The target was a transcriptional regulator of the TraR/DksA family from Shewanella.

Target sequence: MAINTSAELSDEQLAFLQKLLNDELRKVNGNIDQLEAQTEATSKCSHLDAVDLASQIAAQRAAHSVLESQRQQLSEIERAMARLKVGTYGLCEQTGEPIGFERLAVLPWARHTVT

Starting nanobody, numbered sequentially along the chain: QVQLVESGGGLVQAGGSLRLSCAVSGRISSFAVLGWFRQAPGKEREFVATIITRNGATLYADSVKGRFTISRDTAKNMVFLQMNSLKIEDTALYYCAVPQNEHVARPSDSNEYDYWGQGTQVTVSS

Co-folded model of the target and the binder:
Amino acid sequence: MAINTSAELSDEQLAFLQKLLNDELRKVNGNIDQLEAQTEATSKCSHLDAVDLASQIAAQRAAHSVLESQRQQLSEIERAMARLKVGTYGLCEQTGEPIGFERLAVLPWARHTVT
Amino acid sequence: QVQLVESGGGLVQAGGSLRLSCAVSGRISSFAVLGWFRQAPGKEREFVATIITRNGATLYADSVKGRFTISRDTAKNMVFLQMNSLKIEDTALYYCAVPQNEHVARPSDSNEYDYWGQGTQVTVSS
Repeated sequence: MAINTSAELSDEQLAFLQKLLNDELRKVNGNIDQLEAQTEATSKCSHLDAVDLASQIAAQRAAHSVLESQRQQLSEIERAMARLKVGTYGLCEQTGEPIGFERLAVLPWARHTVT
Repeated sequence: QVQLVESGGGLVQAGGSLRLSCAVSGRISSFAVLGWFRQAPGKEREFVATIITRNGATLYADSVKGRFTISRDTAKNMVFLQMNSLKIEDTALYYCAVPQNEHVARPSDSNEYDYWGQGTQVTVSS
């Protein structure tokens, strides 16, 4: 594993950001589990009339939209955690320059500097 | 629409302590960041400290790190700045500030903040 000090993050800052990433990972996984359980429970109700079915489909579509958003956030968090392991966390993916602690404190899975 | 009122400033000897308070008319949990800035006569307004409400991260200017502590009381809609080991260079008018935008990219940049108090004067004497 390469250690990359060019990100200009102290050990304390890295530990804090890693904790933030872990906390967000737990939240997102919990949200996904809850939404998947809701979707599964809804799909078991097959004895609905036309009005109830239309309401159920609308609710399912809204839940799928939120679920897709959560899965996208999970992918970003996992990408940031993988970069921690290989030592590239905190470097802009486009330029290689430090993203900076203040930006990462706001958005721990940021991939680019603020322009 | 959002009002901020700073208090707790005053005259203090070098090495002393003060605690600044900021009463906010809105719910402080709904602002992306809660910040303190200061402006000395003839100088530009400078960043002092901020707290990021979503995750509790704190950021400090290098000149105050280790001496100043930002905190909040969400139930009372108050923001605080505990200032220890005060130096003559800390003499300034201190402002609390909050943004309107829910997304703040640079918490240390005063341009990110939309609502400002009138400020409270801190004067440090030798």

All structures and binding effects described here were computed, not measured.

## Design 1

Asn55Thr + Leu59Val + Ser108Gly was predicted to worsen binding. In the starting nanobody, CDR2 residue Asn55 lay against target Leu20 and hydrogen-bonded to the backbone of target Ala105, while Leu59 rested on target Phe101 and Glu102. Ser108 in CDR3 bonded to that glutamate through both backbone and side chain. The mutant could not be placed reliably on the target. Shorter side chains and a missing hydroxyl may each have contributed.

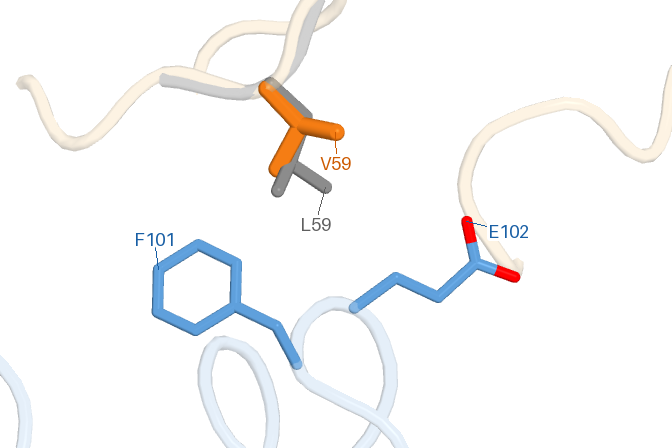
Leu59Val laid onto the earlier pose near target Phe101 and Glu102, with the old side chain gray, the new one orange and target residues blue. Here and below, any dashes link polar atoms that lie close in one sampled model; the discussion ignores those that don't recur across predictions.

## Design 2

As far as predicted binding went, Arg54Tyr was detrimental. Arg54 in CDR2 had formed a salt bridge with Glu24 on a target helix, and the mutant had no dependable pose. Tyrosine carries no positive charge, which suggested that the charge pair helped hold the starting arrangement.

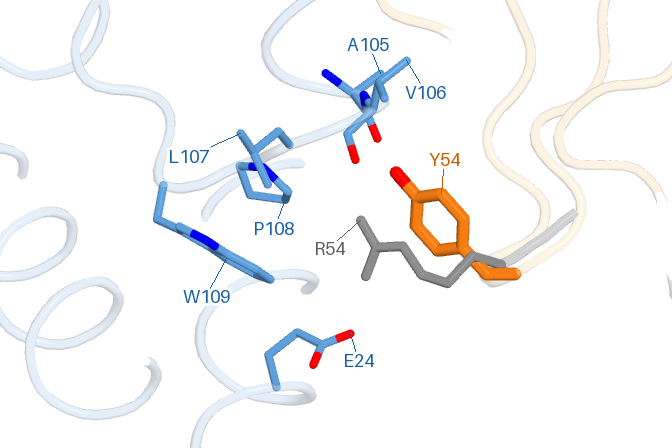
Arg54Tyr laid onto the earlier pose, with target Glu24 and the stretch from Ala105 to Trp109.

## Design 3

Ser30Thr + Arg54Gly + Gly56Asp was classified as affinity-reducing in the prediction. Neither Ser30 in CDR1 nor Gly56 in CDR2 had touched the target consistently, and the mutant's position was uncertain. Glycine removed the partner of target Glu24, and aspartate added negative charge to a loop facing that acid. Either could have hurt.

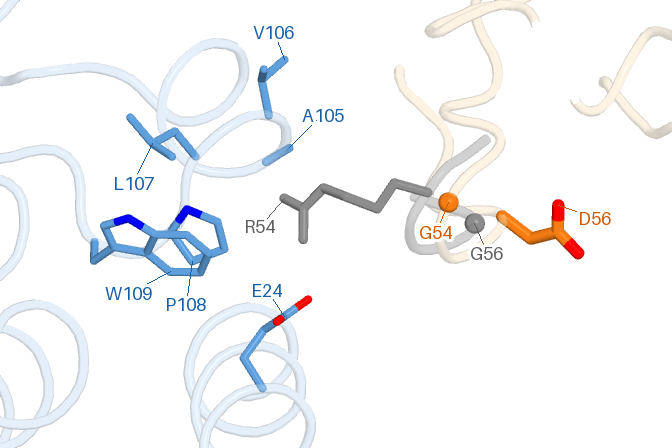
Arg54Gly and Gly56Asp laid onto the earlier pose, with target Glu24 and Ala105 to Trp109.

## Design 4

Our calculations indicated that Arg54Gly + Pro99Ile + Ser110Pro disfavored complex formation. CDR3 residues Pro99 and Ser110 had made no lasting target contacts, and no reliable pose emerged. Removing the salt bridge to target Glu24 was the most direct explanation, although taking out one proline and adding another could also have reshaped CDR3.

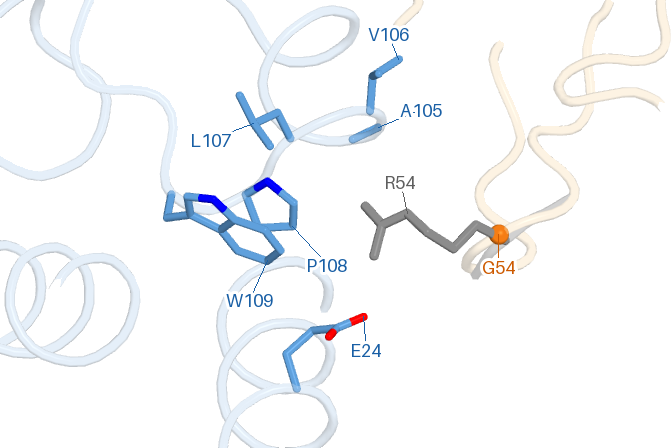
Arg54Gly laid onto the earlier pose, near target Glu24 and Ala105 to Trp109.

## Design 5

With Arg54Tyr + Thr58Val + Leu59Arg, the complex was expected to be less stable. Its geometry was unresolved. Thr58 in CDR2 had no regular contact, whereas arginine at 59 put a charge where leucine had met target Phe101 and Glu102. Since Arg54Tyr had been unfavorable alone, this design said little about the other two mutations.

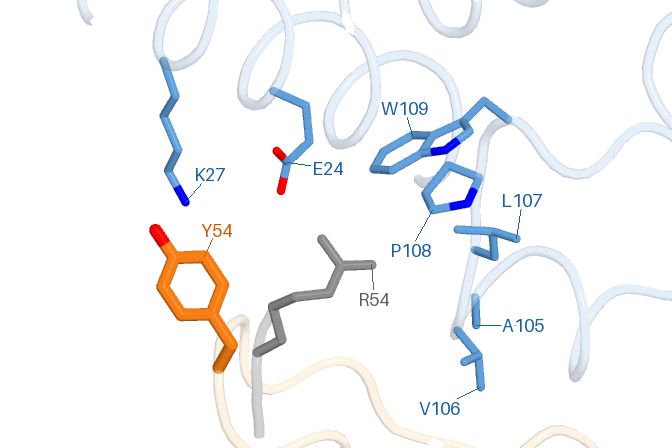
Arg54Tyr laid onto the earlier pose, with target Glu24, Lys27 and Ala105 to Trp109.

## Design 6

For Leu59Asp + Arg106Glu + Pro107Ile, predicted binding worsened. In CDR3, Arg106 had leaned on target Val114, and Pro107 on target Glu102 and Val106. The mutant had no trustworthy placement. Two new acids near target Glu102 plausibly caused repulsion, and aspartate was a poor chemical match for target Phe101, but the mutations were not tested separately.

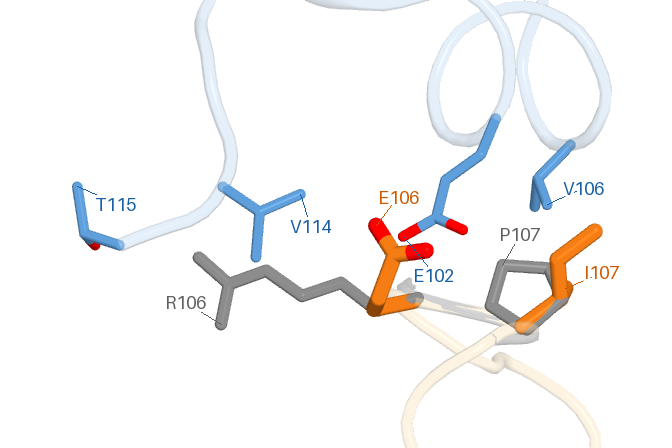
Arg106Glu and Pro107Ile laid onto the earlier pose, with target Glu102, Val106, Val114 and Thr115.

## Design 7

For modelled binding, Phe31Tyr was about neutral. Neither ring at this CDR1 position made steady contact with the target, so the added hydroxyl apparently had nothing to engage. The mutation was not kept.

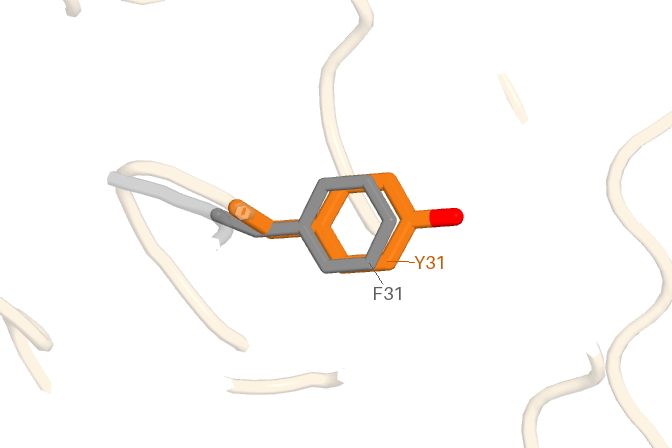
Phe31Tyr, with no target residue close enough to be drawn.

## Design 8

Arg106Gln fell into the predicted affinity-reducing class. The CDR3 arginine had packed against target Val114, and with glutamine the nanobody had no well-defined pose. The starting arrangement may have depended on arginine's reach, or on its positive charge near target Glu102.

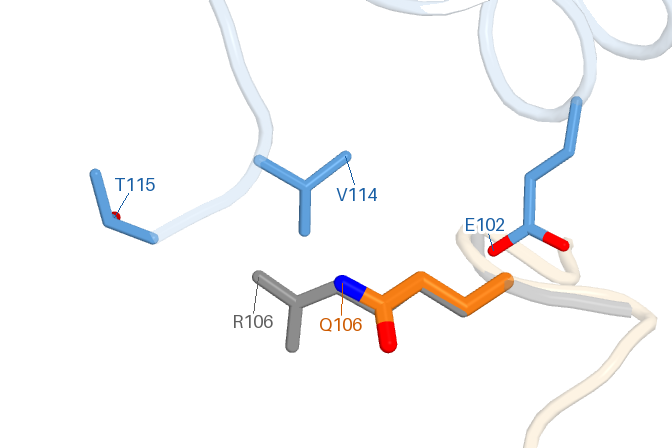
Arg106Gln laid onto the earlier pose, with target Glu102, Val114 and Thr115.

## Design 9

The calculations indicated that Arg54Gly + Thr58Arg + Pro107Val disfavored association. The mutant could not be positioned with confidence. It lacked both the arginine that had paired with target Glu24 and the proline that had rested on target Glu102 and Val106. A new arginine at the non-contacting position 58 evidently did not compensate.

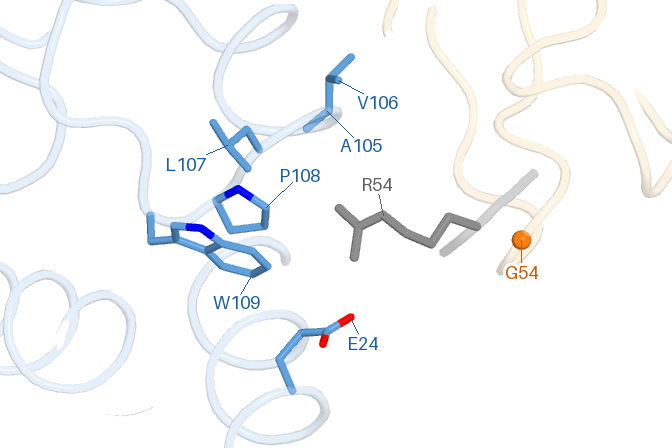
Arg54Gly laid onto the earlier pose, beside target Glu24 and Ala105 to Trp109.

## Design 10

Once the nanobody acquired Ser108Asn, the modelled complex was less stable. Serine had made backbone and side-chain hydrogen bonds to target Glu102, and the mutant gave no reliable pose. Asparagine can also donate hydrogen bonds, so the likely problem was fitting a larger amide where a small hydroxyl had sat.

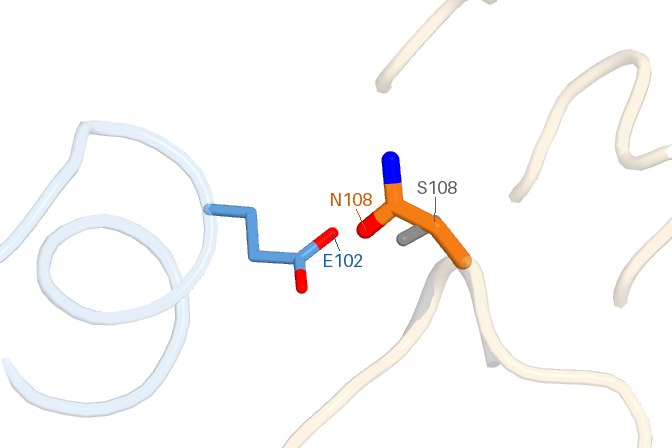
Ser108Asn laid onto the earlier pose, next to target Glu102.

## Design 11

Asn55Val + Val104Phe + Arg106Val led to poorer predicted binding. The nanobody's placement was again uncertain. Valine at 55 had no side-chain donor for the backbone of target Ala105, and valine at 106 had less reach toward target Val114. CDR3 residue Val104, which had only grazed target Val106, became much bulkier. No single cause could be assigned.

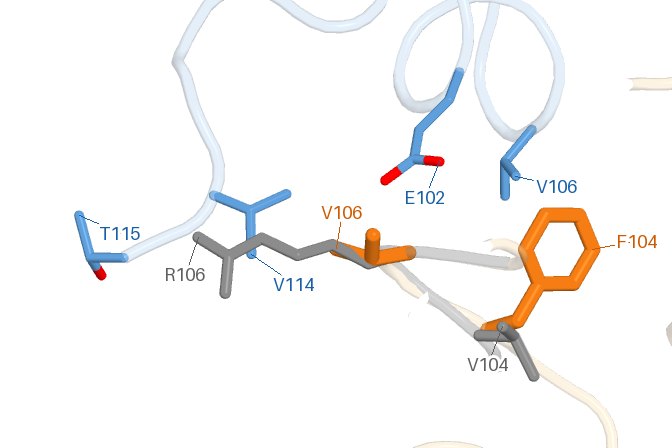
Arg106Val and Val104Phe laid onto the earlier pose, with target Glu102, Val106, Val114 and Thr115.

## Design 12

In terms of computed binding, Arg54Asn + Ala57Ser + Val104Thr was detrimental. No dependable pose was found. Besides removing the charge opposite target Glu24, the mutations put hydroxyls at two nonpolar contacts: CDR2 residue Ala57 against target Phe16, and Val104 at the edge of target Val106. Any of these could have contributed.

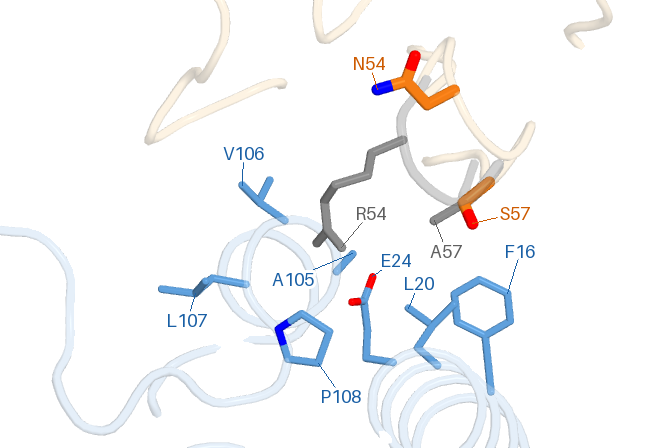
Arg54Asn and Ala57Ser laid onto the earlier pose, with target Phe16, Leu20, Glu24 and Ala105 to Pro108.

## Design 13

His103Asn was classified as strongly affinity-enhancing in the prediction. The CDR3 histidine had made no steady contact, and asparagine only brushed target Arg103 and Val114. The larger changes were next door, where the backbone of nanobody Val104 gained a hydrogen bond to target Arg103, and nanobody Ala105 bonded to the same residue backbone to backbone. Ala57 also reached target Leu20.

Three nanobody contacts disappeared: the Arg54 salt bridge to target Glu24, Leu59 against target Glu102, and Arg106 against target Val114. The smaller side chain probably let CDR3 settle against target Arg103, outweighing those losses. This became the best design so far.

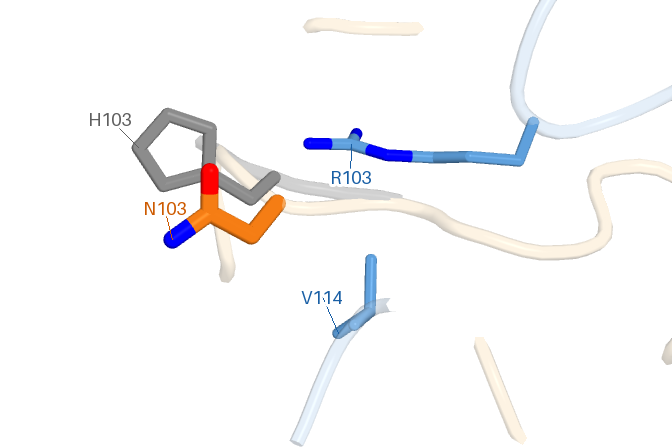
His103Asn with the old binder laid onto the new pose, beside target Arg103 and Val114.

## Design 14

Our calculations indicated that Pro99Ile + Pro107Phe + Ser110Ala, added to design 13, greatly favored complex formation. Positions 99 and 110 had no steady contact before or after. Phe107 packed against target Glu102 and hydrogen-bonded to it through the backbone, which may reflect the backbone NH that proline lacks.

Although position 107 no longer packed on target Val106, nanobody Val33 in CDR1 and Val104 now did. Nanobody Arg106 gained a salt bridge to target Glu102. Arg54 lost a hydrogen bond to the backbone of target Val106, and Ala57 left target Leu20. Replacing two prolines may have let CDR3 fit better, but no mutation could be credited alone. All three were carried forward with His103Asn as the best design so far.

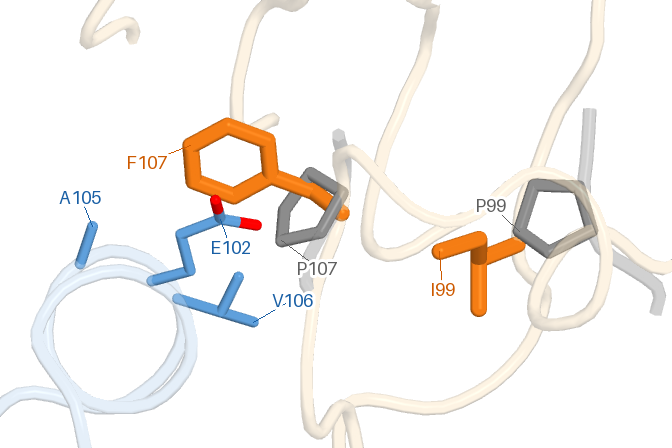
Pro107Phe and Pro99Ile, with target Glu102, Ala105 and Val106.

## Design 15

With Ile52Phe + Ala105Leu + Phe107Gln, the complex was predicted to be far less stable than that of design 14. CDR2 residue Ile52 had fitted against target Ala105 and Val106. Nanobody Ala105 had touched target Val114 while bonding to the backbone of target Arg103. The mutant had no reliable pose. Larger side chains may have crowded both sites, and losing the ring against target Glu102 may have added to the cost.

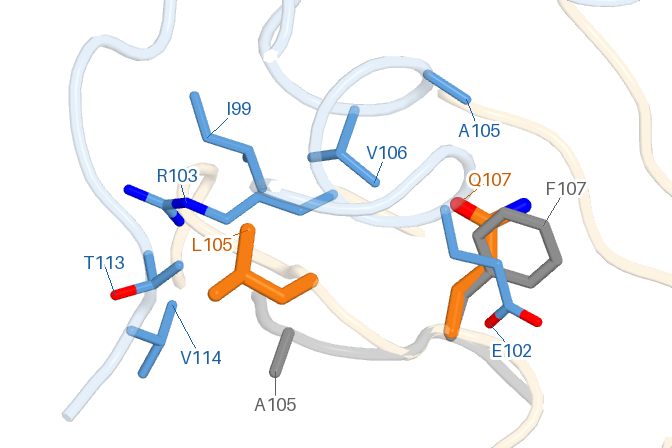
Ala105Leu and Phe107Gln laid onto the earlier pose, with target Ile99, Glu102, Arg103, Ala105, Val106, Thr113 and Val114.

## Design 16

Under Phe107Tyr, predicted binding held at about the level of design 14. Tyrosine kept the packing and backbone hydrogen bond to target Glu102, so either ring seemed to suit the site. Nanobody Arg106 lost its salt bridge to that glutamate without an evident penalty. Phenylalanine was retained.

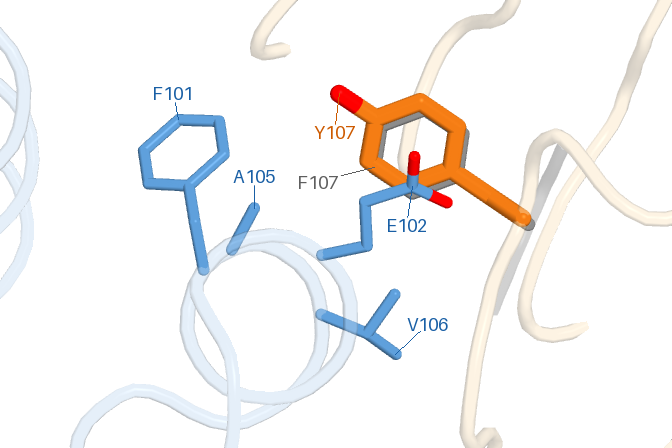
Phe107Tyr, with target Phe101, Glu102, Ala105 and Val106.

## Design 17

For computed binding, Leu59Phe + Asn103Lys + Arg106His was roughly neutral against design 14. Phe59 kept leucine's contacts with target Phe16 and Phe101 and added target Ala105. Asn103 had hydrogen-bonded to target Arg103 and packed on target Val114, but lysine only skimmed them. His106 made slight contact with target Glu102 in place of arginine's packing and salt bridge. Extra nonpolar contact may have offset the polar losses, or all three effects may have been small. None was kept.

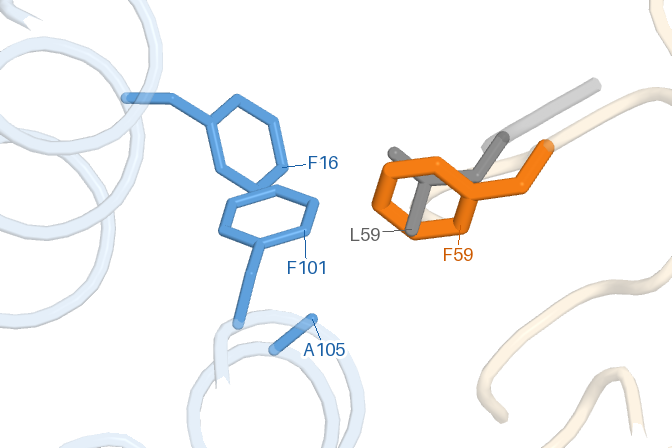
Leu59Phe, with target Phe16, Phe101 and Ala105.

## The resulting nanobody

Design 14 was the best overall, carrying Pro99Ile + His103Asn + Pro107Phe + Ser110Ala, all in CDR3. Its predicted binding was far better than that of the start, and its interface was modelled with confidence.

Final sequence: QVQLVESGGGLVQAGGSLRLSCAVSGRISSFAVLGWFRQAPGKEREFVATIITRNGATLYADSVKGRFTISRDTAKNMVFLQMNSLKIEDTALYYCAVIQNENVARFSDANEYDYWGQGTQVTVSS

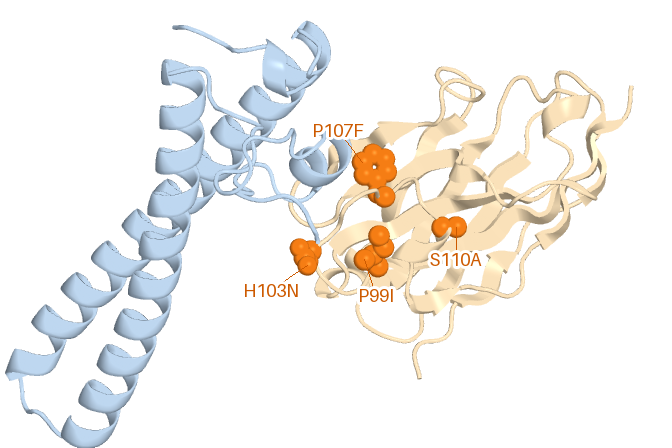
The final complex, with the target pale blue, the nanobody pale orange and side chains that differ from the start as orange spheres.

## What the predictions favored

The predictions favored a CDR3 hydrogen-bonded to target Glu102 and Arg103. Nanobody positions 104 and 105 engaged target Arg103 through their backbones, as did 107 and 108 with target Glu102. The preferred side chains were asparagine over histidine at 103, an aromatic ring at 107 and a small hydroxyl at 108. Arginine at 106 paired with target Glu102, although comparable designs lacked that bridge.

Nonpolar contacts surrounded these bonds. Nanobody Val33, Ile52 and Val104 covered target Val106, nanobody Ala105 met target Val114, and leucine or phenylalanine at 59 suited target Phe16 and Phe101. Asn55 lay against target Leu20. In the final model, Arg54 again formed a salt bridge with target Glu24, and also contacted target Lys27 and Trp109.

The clearest mutations to avoid were Arg54Tyr, Arg106Gln and Ser108Asn, each predicted to weaken binding on its own in the starting nanobody. On weaker evidence from combined mutations, the predictions also argued against acids near target Glu24 or Glu102, charge at nanobody position 59, and extra bulk at positions 52 and 105.